User: A tryptophan on a helix near the end of my target, pullulanase from Paenibacillaceae, sits against an antibody Fv. How do mutations change this interface?

Target sequence: MFTITEFEVNKIKDPFGIVIGDRYEFRLDLDIEEDDELYTESGVYVRVIFRVDGEESSVVKYELHERGSGNYLDFDLEEEEEQFIESFCKENFSKWNQ

Starting Fv: VH: EVQLVESGGGLIQPGGSLRLSCVVSGFPVGATSMSWIRQAPGKGLEWVSVIITDSNILYADSVKGRFTISRDSSQNTLYLQMNSLRAEDTAVYYCARGYVSLYAWGQGTLVTVSS VL: DIQMTQSPSPLSASVGDRVTITCQASQDVKNRLNWYQQKPGKAPKLLIHDASYLAAGVPSRFSGSGSGTDFTFTISSLQPEDIATYYCQQGRKSPITFGGGTKVEIK

Predicted starting complex, target first:
Amino acid sequence: MFTITEFEVNKIKDPFGIVIGDRYEFRLDLDIEEDDELYTESGVYVRVIFRVDGEESSVVKYELHERGSGNYLDFDLEEEEEQFIESFCKENFSKWNQ
Amino acid sequence: EVQLVESGGGLIQPGGSLRLSCVVSGFPVGATSMSWIRQAPGKGLEWVSVIITDSNILYADSVKGRFTISRDSSQNTLYLQMNSLRAEDTAVYYCARGYVSLYAWGQGTLVTVSS
Amino acid sequence: DIQMTQSPSPLSASVGDRVTITCQASQDVKNRLNWYQQKPGKAPKLLIHDASYLAAGVPSRFSGSGSGTDFTFTISSLQPEDIATYYCQQGRKSPITFGGGTKVEIK
Repeated sequence: MFTITEFEVNKIKDPFGIVIGDRYEFRLDLDIEEDDELYTESGVYVRVIFRVDGEESSVVKYELHERGSGNYLDFDLEEEEEQFIESFCKENFSKWNQ
Repeated sequence: EVQLVESGGGLIQPGGSLRLSCVVSGFPVGATSMSWIRQAPGKGLEWVSVIITDSNILYADSVKGRFTISRDSSQNTLYLQMNSLRAEDTAVYYCARGYVSLYAWGQGTLVTVSS
Repeated sequence: DIQMTQSPSPLSASVGDRVTITCQASQDVKNRLNWYQQKPGKAPKLLIHDASYLAAGVPSRFSGSGSGTDFTFTISSLQPEDIATYYCQQGRKSPITFGGGTKVEIK
């Protein structure tokens, strides 16, 4: 299981009011062991789109990217890893609103 | 427009305490990982502390047990409480956005620890 | 902790010269190496992240290369405004650590 070494969250603007609830964009920089299949020499960050509608919240999508280049990585997270990301977003999205 | 402005530096005797402030504008202080870095006069850069999240905080060995990093979202301010100050803590203290890469820096505040 | 050693320090060069600064890590830091510029009396500024990627707004005369333990920072044609101290910094392993700096002066 990876850990998060730094993060950033931003609230996504919806100027046309199309989306119900709020959307947040996270960047999560990961620390991944060399023997993990997610490992890259340059490192990996995850871009997460996280929605909040009242008491409900969930990950809408996530993308893995290579640090530095920003290139998209076509990898899937395991269910345990997805739950870790979702829990992180649930704990931290409100930091934008404070 | 992102700005970080440090304050609270000054002249203090060994064993004294100071609290540094870093007022952040352009983003909420809690929405990113934040670090303190210091630079002794005429010397290089030394990382001091990071608040990655409110539950994940790291300190340099040289300051553990003496310094405390914190932040106050209502004032959009990052703090460094420095206790039991020593002459070797004399430095310009910078706050910075990030940790593994330090994307934005304040202009620094000078702390001088001298008899 | 990973120790970072920079050379040369200091460095004097003429306007228009190619300037090269090296940084050596005591352990493998992969590509997780950053370069900062600190002009006299100012805060450091990130120039290069992850060994070779220019930060936004940084002039193309600056470049970086290397991986593992050996890294190079290059100014292709030194300009008067490049008078500064340059620092490498590894972000591979906590705690993050900086090189000792290389002061670049104009002859």

Model: That is Trp96, numbering sequentially along each chain. VH meets it and the target strand from Thr5 to Val9, while VL faces the loops around Glu34, Ser42 and Arg67. All structures and outcomes here are computed, not measured. Each candidate is built on and compared with the incumbent, the best design so far.

User: After VH I52A/T53I/Y99G with VL D50N, how well should the Fv bind?

Model: Probably far less well, and no reliable pose emerges. Originally, VH Ile52 rests against target Thr5, Thr53 against Phe7 and Phe88, and Tyr99's backbone bonds to Glu6. VL Asp50 forms a salt bridge with Arg67, which neutral asparagine cannot. No single mutation can be blamed.

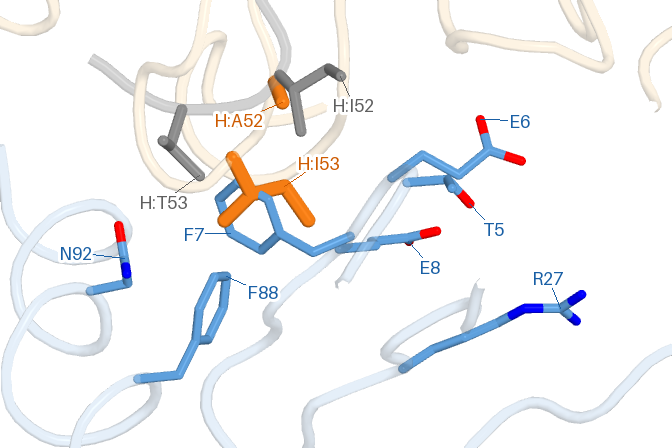
VH T53I/I52A overlaid on the earlier pose near target Thr5, Phe7 and Phe88, with old side chains gray, new ones orange and target residues blue. Throughout, dashed lines are the polar contacts of just the one model drawn; only those that persist from model to model count as bonds in the text.

User: Which way would VH A31T/D54H/S101T with VL K30Y move binding?

Model: Sharply downward, the prediction says, with no dependable placement. VH Ala31 normally nestles against target Trp96, and Ser101 hydrogen-bonds to Arg67. Giving up the salt bridges from VH Asp54 to Lys95 and VL Lys30 to Glu34 may contribute.

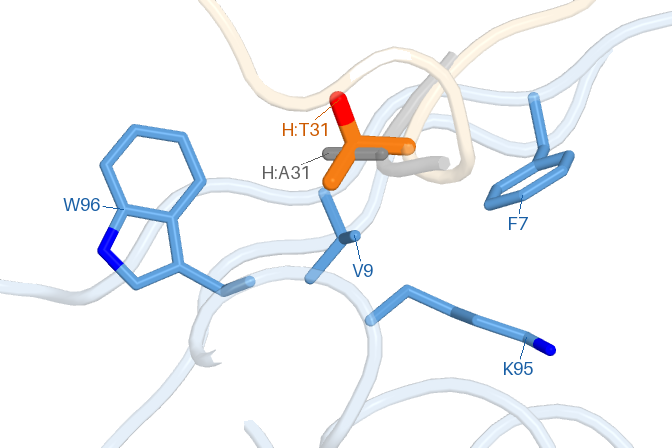
VH A31T beside target Val9, Lys95 and Trp96.

User: Does VH Y103A give better computed affinity than the incumbent?

Model: No, predicted affinity is about equal. This CDR-H3 tyrosine only grazes target Glu6 and Arg27, and alanine makes no lasting contact. VL Arg32 also lets go of Ser42, at little apparent cost. The tyrosine stays.

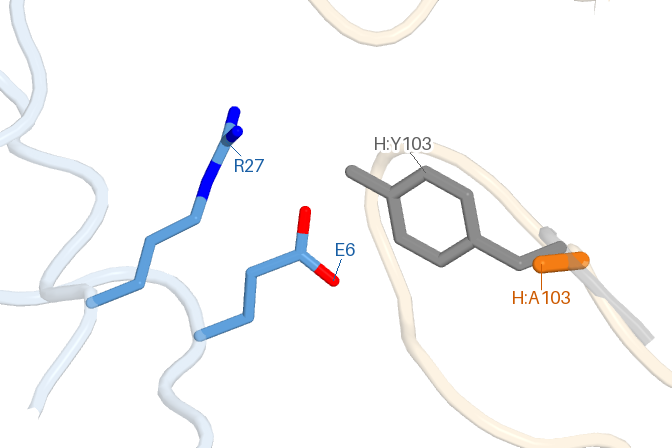
VH Y103A near target Glu6 and Arg27.

User: Is VH A31V expected to strengthen the hold?

Model: No, modelled binding gets weaker. Valine keeps alanine's backbone hydrogen bond with target Val9 and its contact with Trp96, and adds packing against Val9 and Lys95. But VH Ser33 loses its bonds to Phe7 and its contact with Glu6. The extra bulk may push CDR-H1 off the strand.

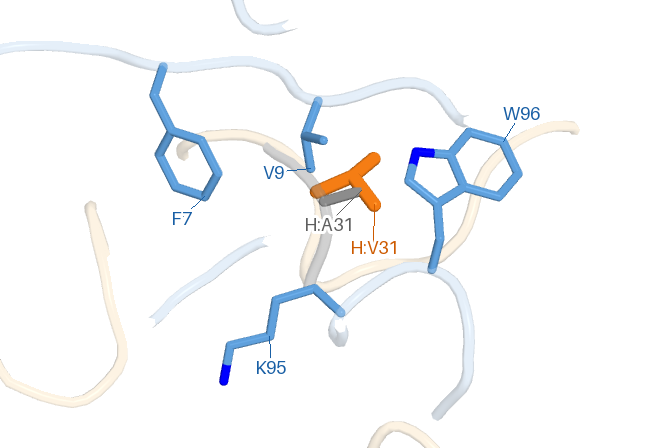
VH A31V among target Phe7, Val9, Lys95 and Trp96.

User: Stronger or weaker for VH A31D/I52V/G98S with VL Y53F?

Model: Much weaker by prediction, and the pose is uncertain. These positions ordinarily meet target Trp96, Thr5, Glu6 and the Gly68–Ser69 loop, respectively. A charge in alanine's snug spot could be costly, but its effect is not isolated.

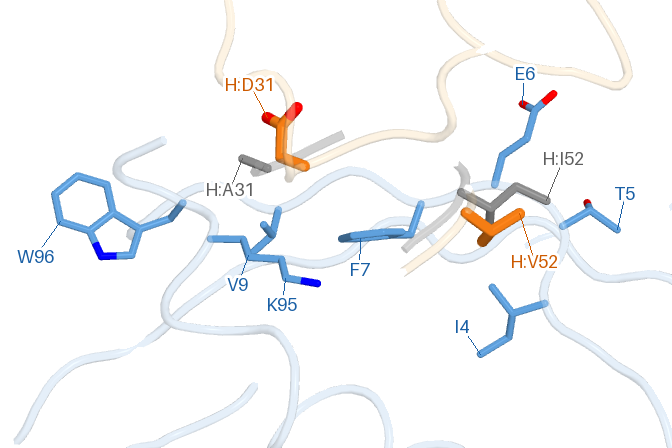
VH A31D/I52V near target Thr5, Val9 and Trp96.

User: Is VH P28N/A31G/Y99P with VL Y53F predicted to bind more tightly, and so worth synthesizing?

Model: No, it is predicted to bind far worse, and the complex cannot be placed reliably. Both CDR-H1 side chains that cradle target Trp96 are replaced. Proline also lacks a backbone NH, which might disturb VH position 99's bond to Glu6.

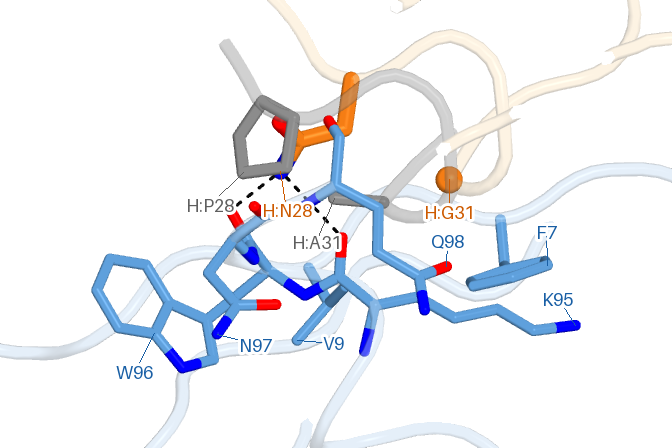
VH P28N/A31G around target Val9 and Trp96.

User: How well should it bind after VH A31R alone?

Model: Probably far less well. This mutation alone leaves no trustworthy pose. As with valine, the likely problem is space: a long, charged side chain seems not to fit where alanine tucks between target Val9 and Trp96.

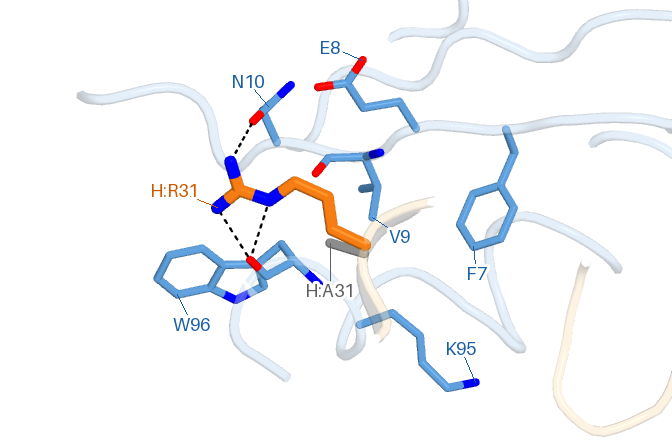
VH A31R near target Val9, Lys95 and Trp96.

User: In what direction, if any, would VL N31K move binding?

Model: Upward, as modelled. The CDR-L1 asparagine hydrogen-bonds to target Ser42, whereas lysine lies against Glu41. A positive charge plausibly suits this acidic loop, although no salt bridge appears. This candidate becomes the incumbent.

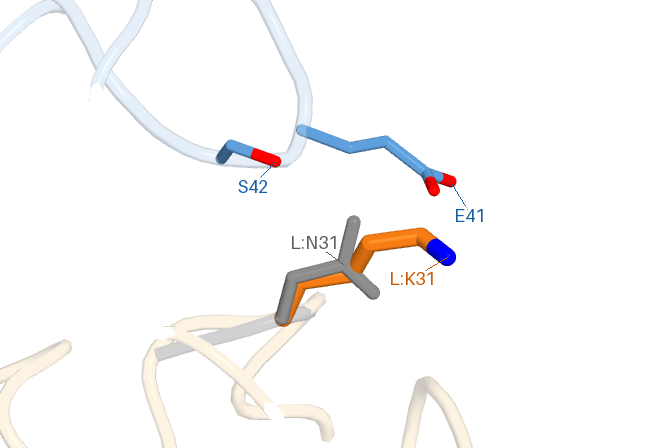
VL N31K beside target Glu41 and Ser42.

User: Does VH V100T improve on that modelled affinity?

Model: Yes, predicted affinity is better. Threonine retains valine's packing and backbone bond with target Glu6 and adds a side-chain hydrogen bond to it, while neighboring VH Tyr99 settles against Glu6 too. A hydroxyl on a similar shape seems to suit the carboxylate. It is carried forward.

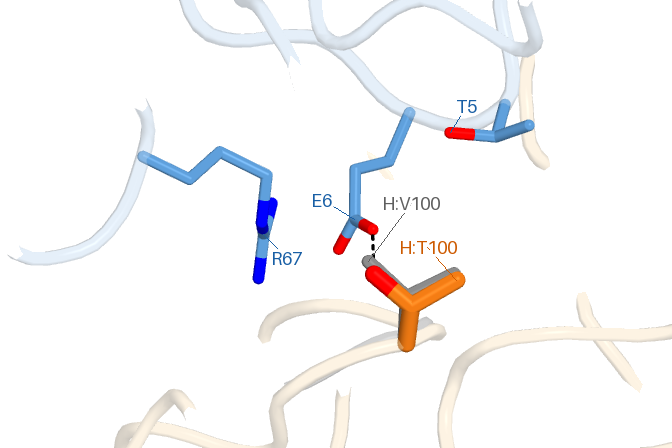
VH V100T beside target Thr5 and Glu6.

User: Is VH T32Y predicted to strengthen the grip?

Model: No, computed binding stays roughly where it was. Tyrosine trades threonine's bond to the target Phe7 backbone for packing against Glu8 and a hydrogen bond to Asn10. Meanwhile VH Arg97 loses its salt bridge with Glu8, and Thr100 its packing against Glu6. Gains and losses seem to cancel, so Thr32 remains.

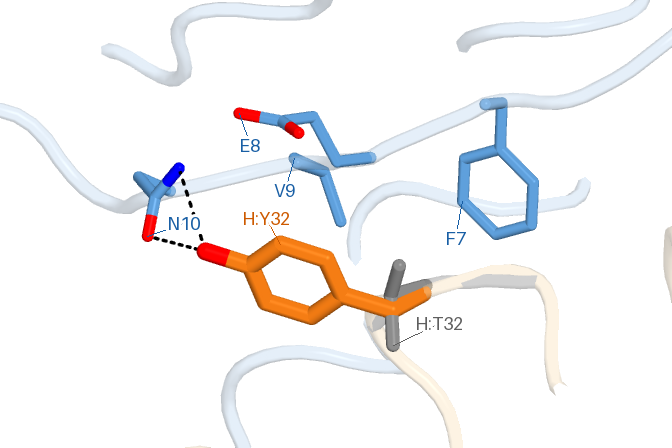
VH T32Y along target Phe7, Glu8 and Asn10.

User: Pick a word for VH T100K: stronger or weaker?

Model: Weaker, in the prediction. Lysine keeps the backbone bond to target Glu6 but leans against Thr5, abandoning threonine's side-chain bond and packing with Glu6. Opposite charge apparently cannot replace a compact fit, and Thr100 is kept.

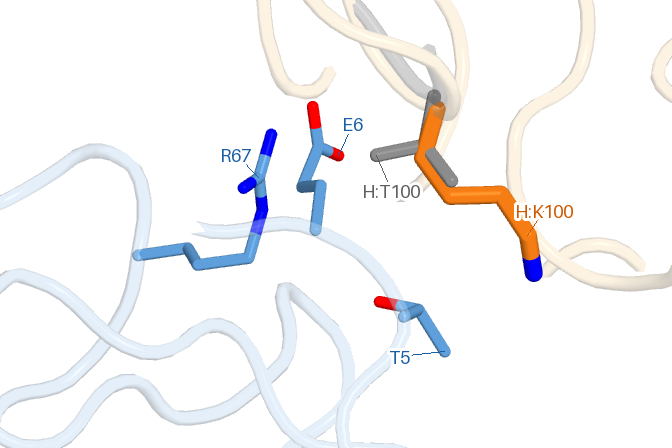
VH T100K near target Thr5, Glu6 and Arg67.

User: Is VH S33T worth making?

Model: Yes, likely worth it, since it is predicted to bind better. Like serine, threonine lies against target Glu6 and bonds to the Phe7 backbone through both main chain and hydroxyl. The contacts don't explain the gain, though the added methyl might steady the loop. It joins the incumbent.

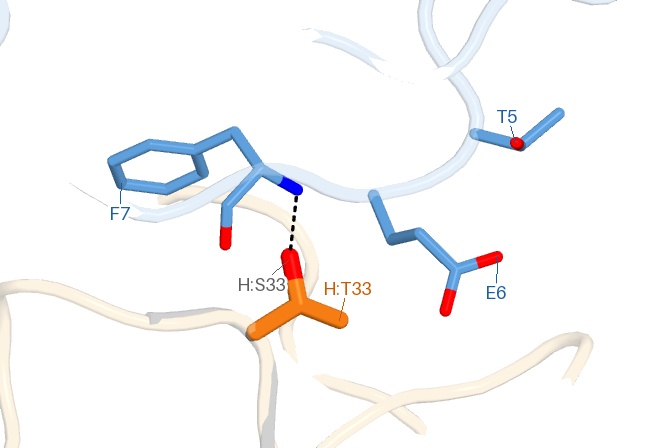
VH S33T against target Glu6 and Phe7.

User: How should the Fv fare after VH R97V?

Model: It probably binds less well. Arginine reaches from the base of CDR-H3 to form a salt bridge with target Glu8, whereas short, neutral valine makes no persistent contact. Losing that pairing is the likely cost, so Arg97 stays.

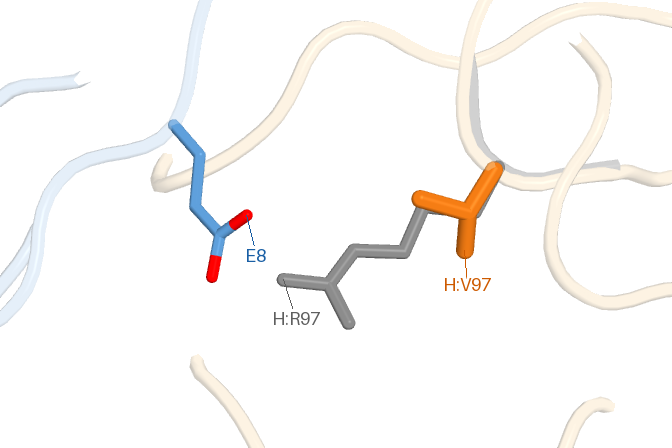
VH R97V near target Glu8.

User: Which way does binding go with VH A31W/D54W/N56E and VL K31S?

Model: Steeply downward, by prediction, with no credible pose. The candidate puts a large ring beside target Trp96, removes the salt bridge with Lys95, sets a charge near Ile4 and drops the lysine that now packs and backbone-bonds with Glu41. Crowding at VH position 31 would fit earlier results, but the causes are inseparable.

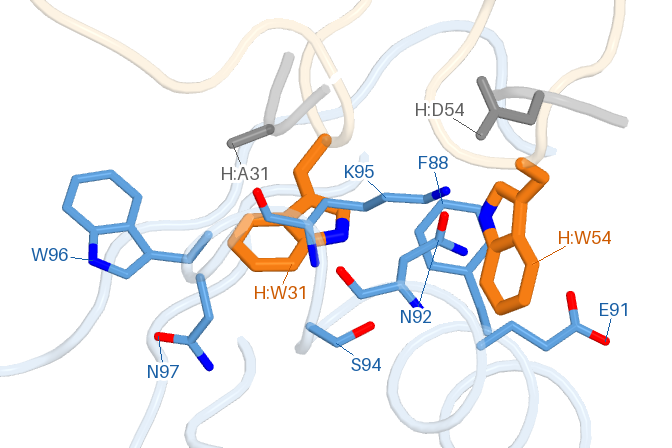
VH D54W/A31W overlaid on the earlier pose near target Asn92, Lys95 and Trp96.

User: Does VH D54E/Y99N with VL Y53W/R92K beat the incumbent's predicted affinity?

Model: Yes, modelled affinity is better, and all these mutations are kept. VH Glu54 preserves the salt bridge with target Lys95. Asn99 maintains tyrosine's Glu6 contacts and adds a hydrogen bond to the Thr5 backbone. VL Trp53 covers Gly68 and Ser69 as tyrosine did, while Lys92 gives up arginine's salt bridge, by now with target Asp31, and merely brushes Tyr39.

Elsewhere, VH Thr100 loses its bonds to Glu6, and VH Arg71 approaches the like-charged Lys95, but VL Asp28 no longer sits close to acidic Glu34. No one mutation can take the credit.

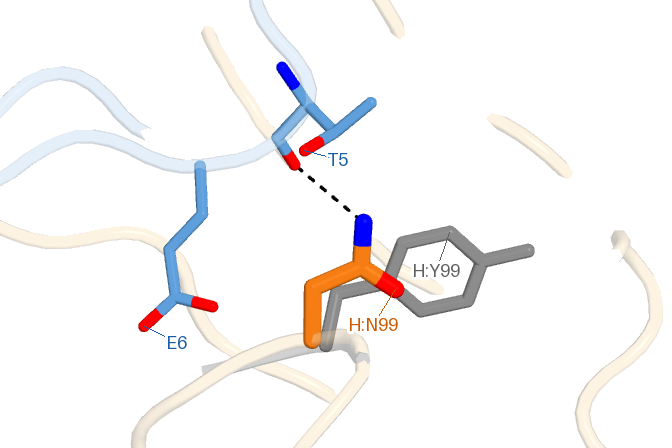
VH Y99N beside target Thr5 and Glu6.

User: Is VL K92F expected to tighten the hold?

Model: No, predicted binding is roughly unchanged. Phenylalanine, like lysine, only skims target Tyr39, suggesting that this CDR-L3 position now contributes little. Lysine stays.

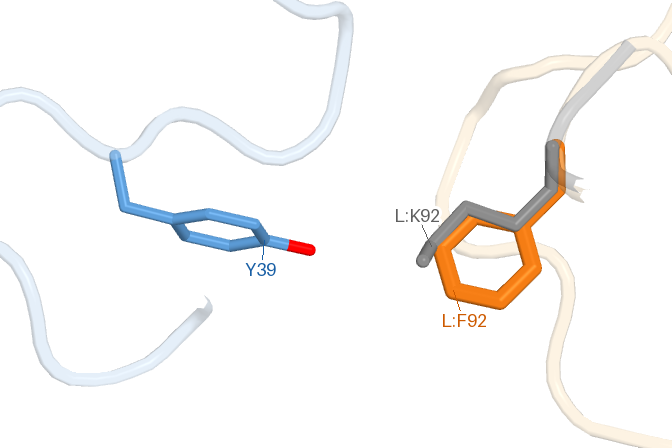
VL K92F near target Tyr39.

User: Which design comes out best overall?

Model: The one carrying VH S33T/D54E/Y99N/V100T and VL N31K/Y53W/R92K. It is predicted to bind far better than the start, with a confidently modelled interface.

Final Fv: VH: EVQLVESGGGLIQPGGSLRLSCVVSGFPVGATTMSWIRQAPGKGLEWVSVIITESNILYADSVKGRFTISRDSSQNTLYLQMNSLRAEDTAVYYCARGNTSLYAWGQGTLVTVSS VL: DIQMTQSPSPLSASVGDRVTITCQASQDVKKRLNWYQQKPGKAPKLLIHDASWLAAGVPSRFSGSGSGTDFTFTISSLQPEDIATYYCQQGKKSPITFGGGTKVEIK

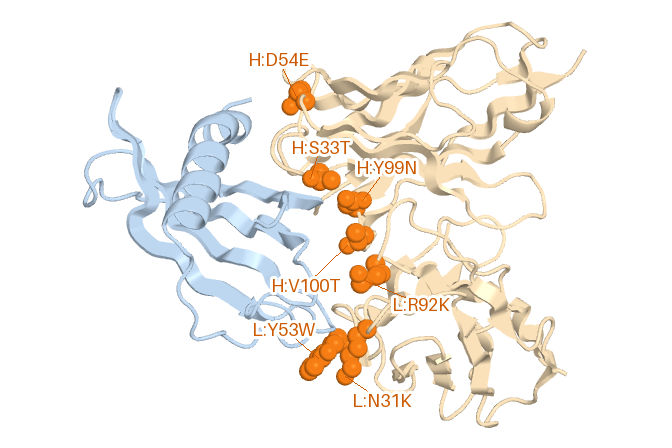
The final complex, with the target pale blue, the Fv pale orange and side chains that differ from the start as orange spheres.

User: So what does this target want from a binder?

Model: The predictions favor close hydrogen bonding along the target's Thr5–Val9 strand. That means alanine at VH 31, bonded to Val9 and tucked against Trp96, and threonine at VH 33 facing Phe7. Threonine is also preferred at VH 100, though its bonds to Glu6 do not persist. Asparagine at VH 99 reaches the Thr5 backbone, but its benefit is not isolated.

Around the strand, they favor arginine at VH 97 for Glu8 and lysine at VL 31 beside Glu41. The best design also pairs an acid at VH 54 with Lys95, VL Lys30 with Glu34 and VL Asp50 with Arg67, and lays an aromatic ring at VL 53 over Gly68 and Ser69. None of those is tested alone.

VH 32, VH 103 and VL 92 tolerate the substitutions tried. The predictions argue against extra bulk at VH 31, a long lysine at VH 100 and removing the arginine at VH 97.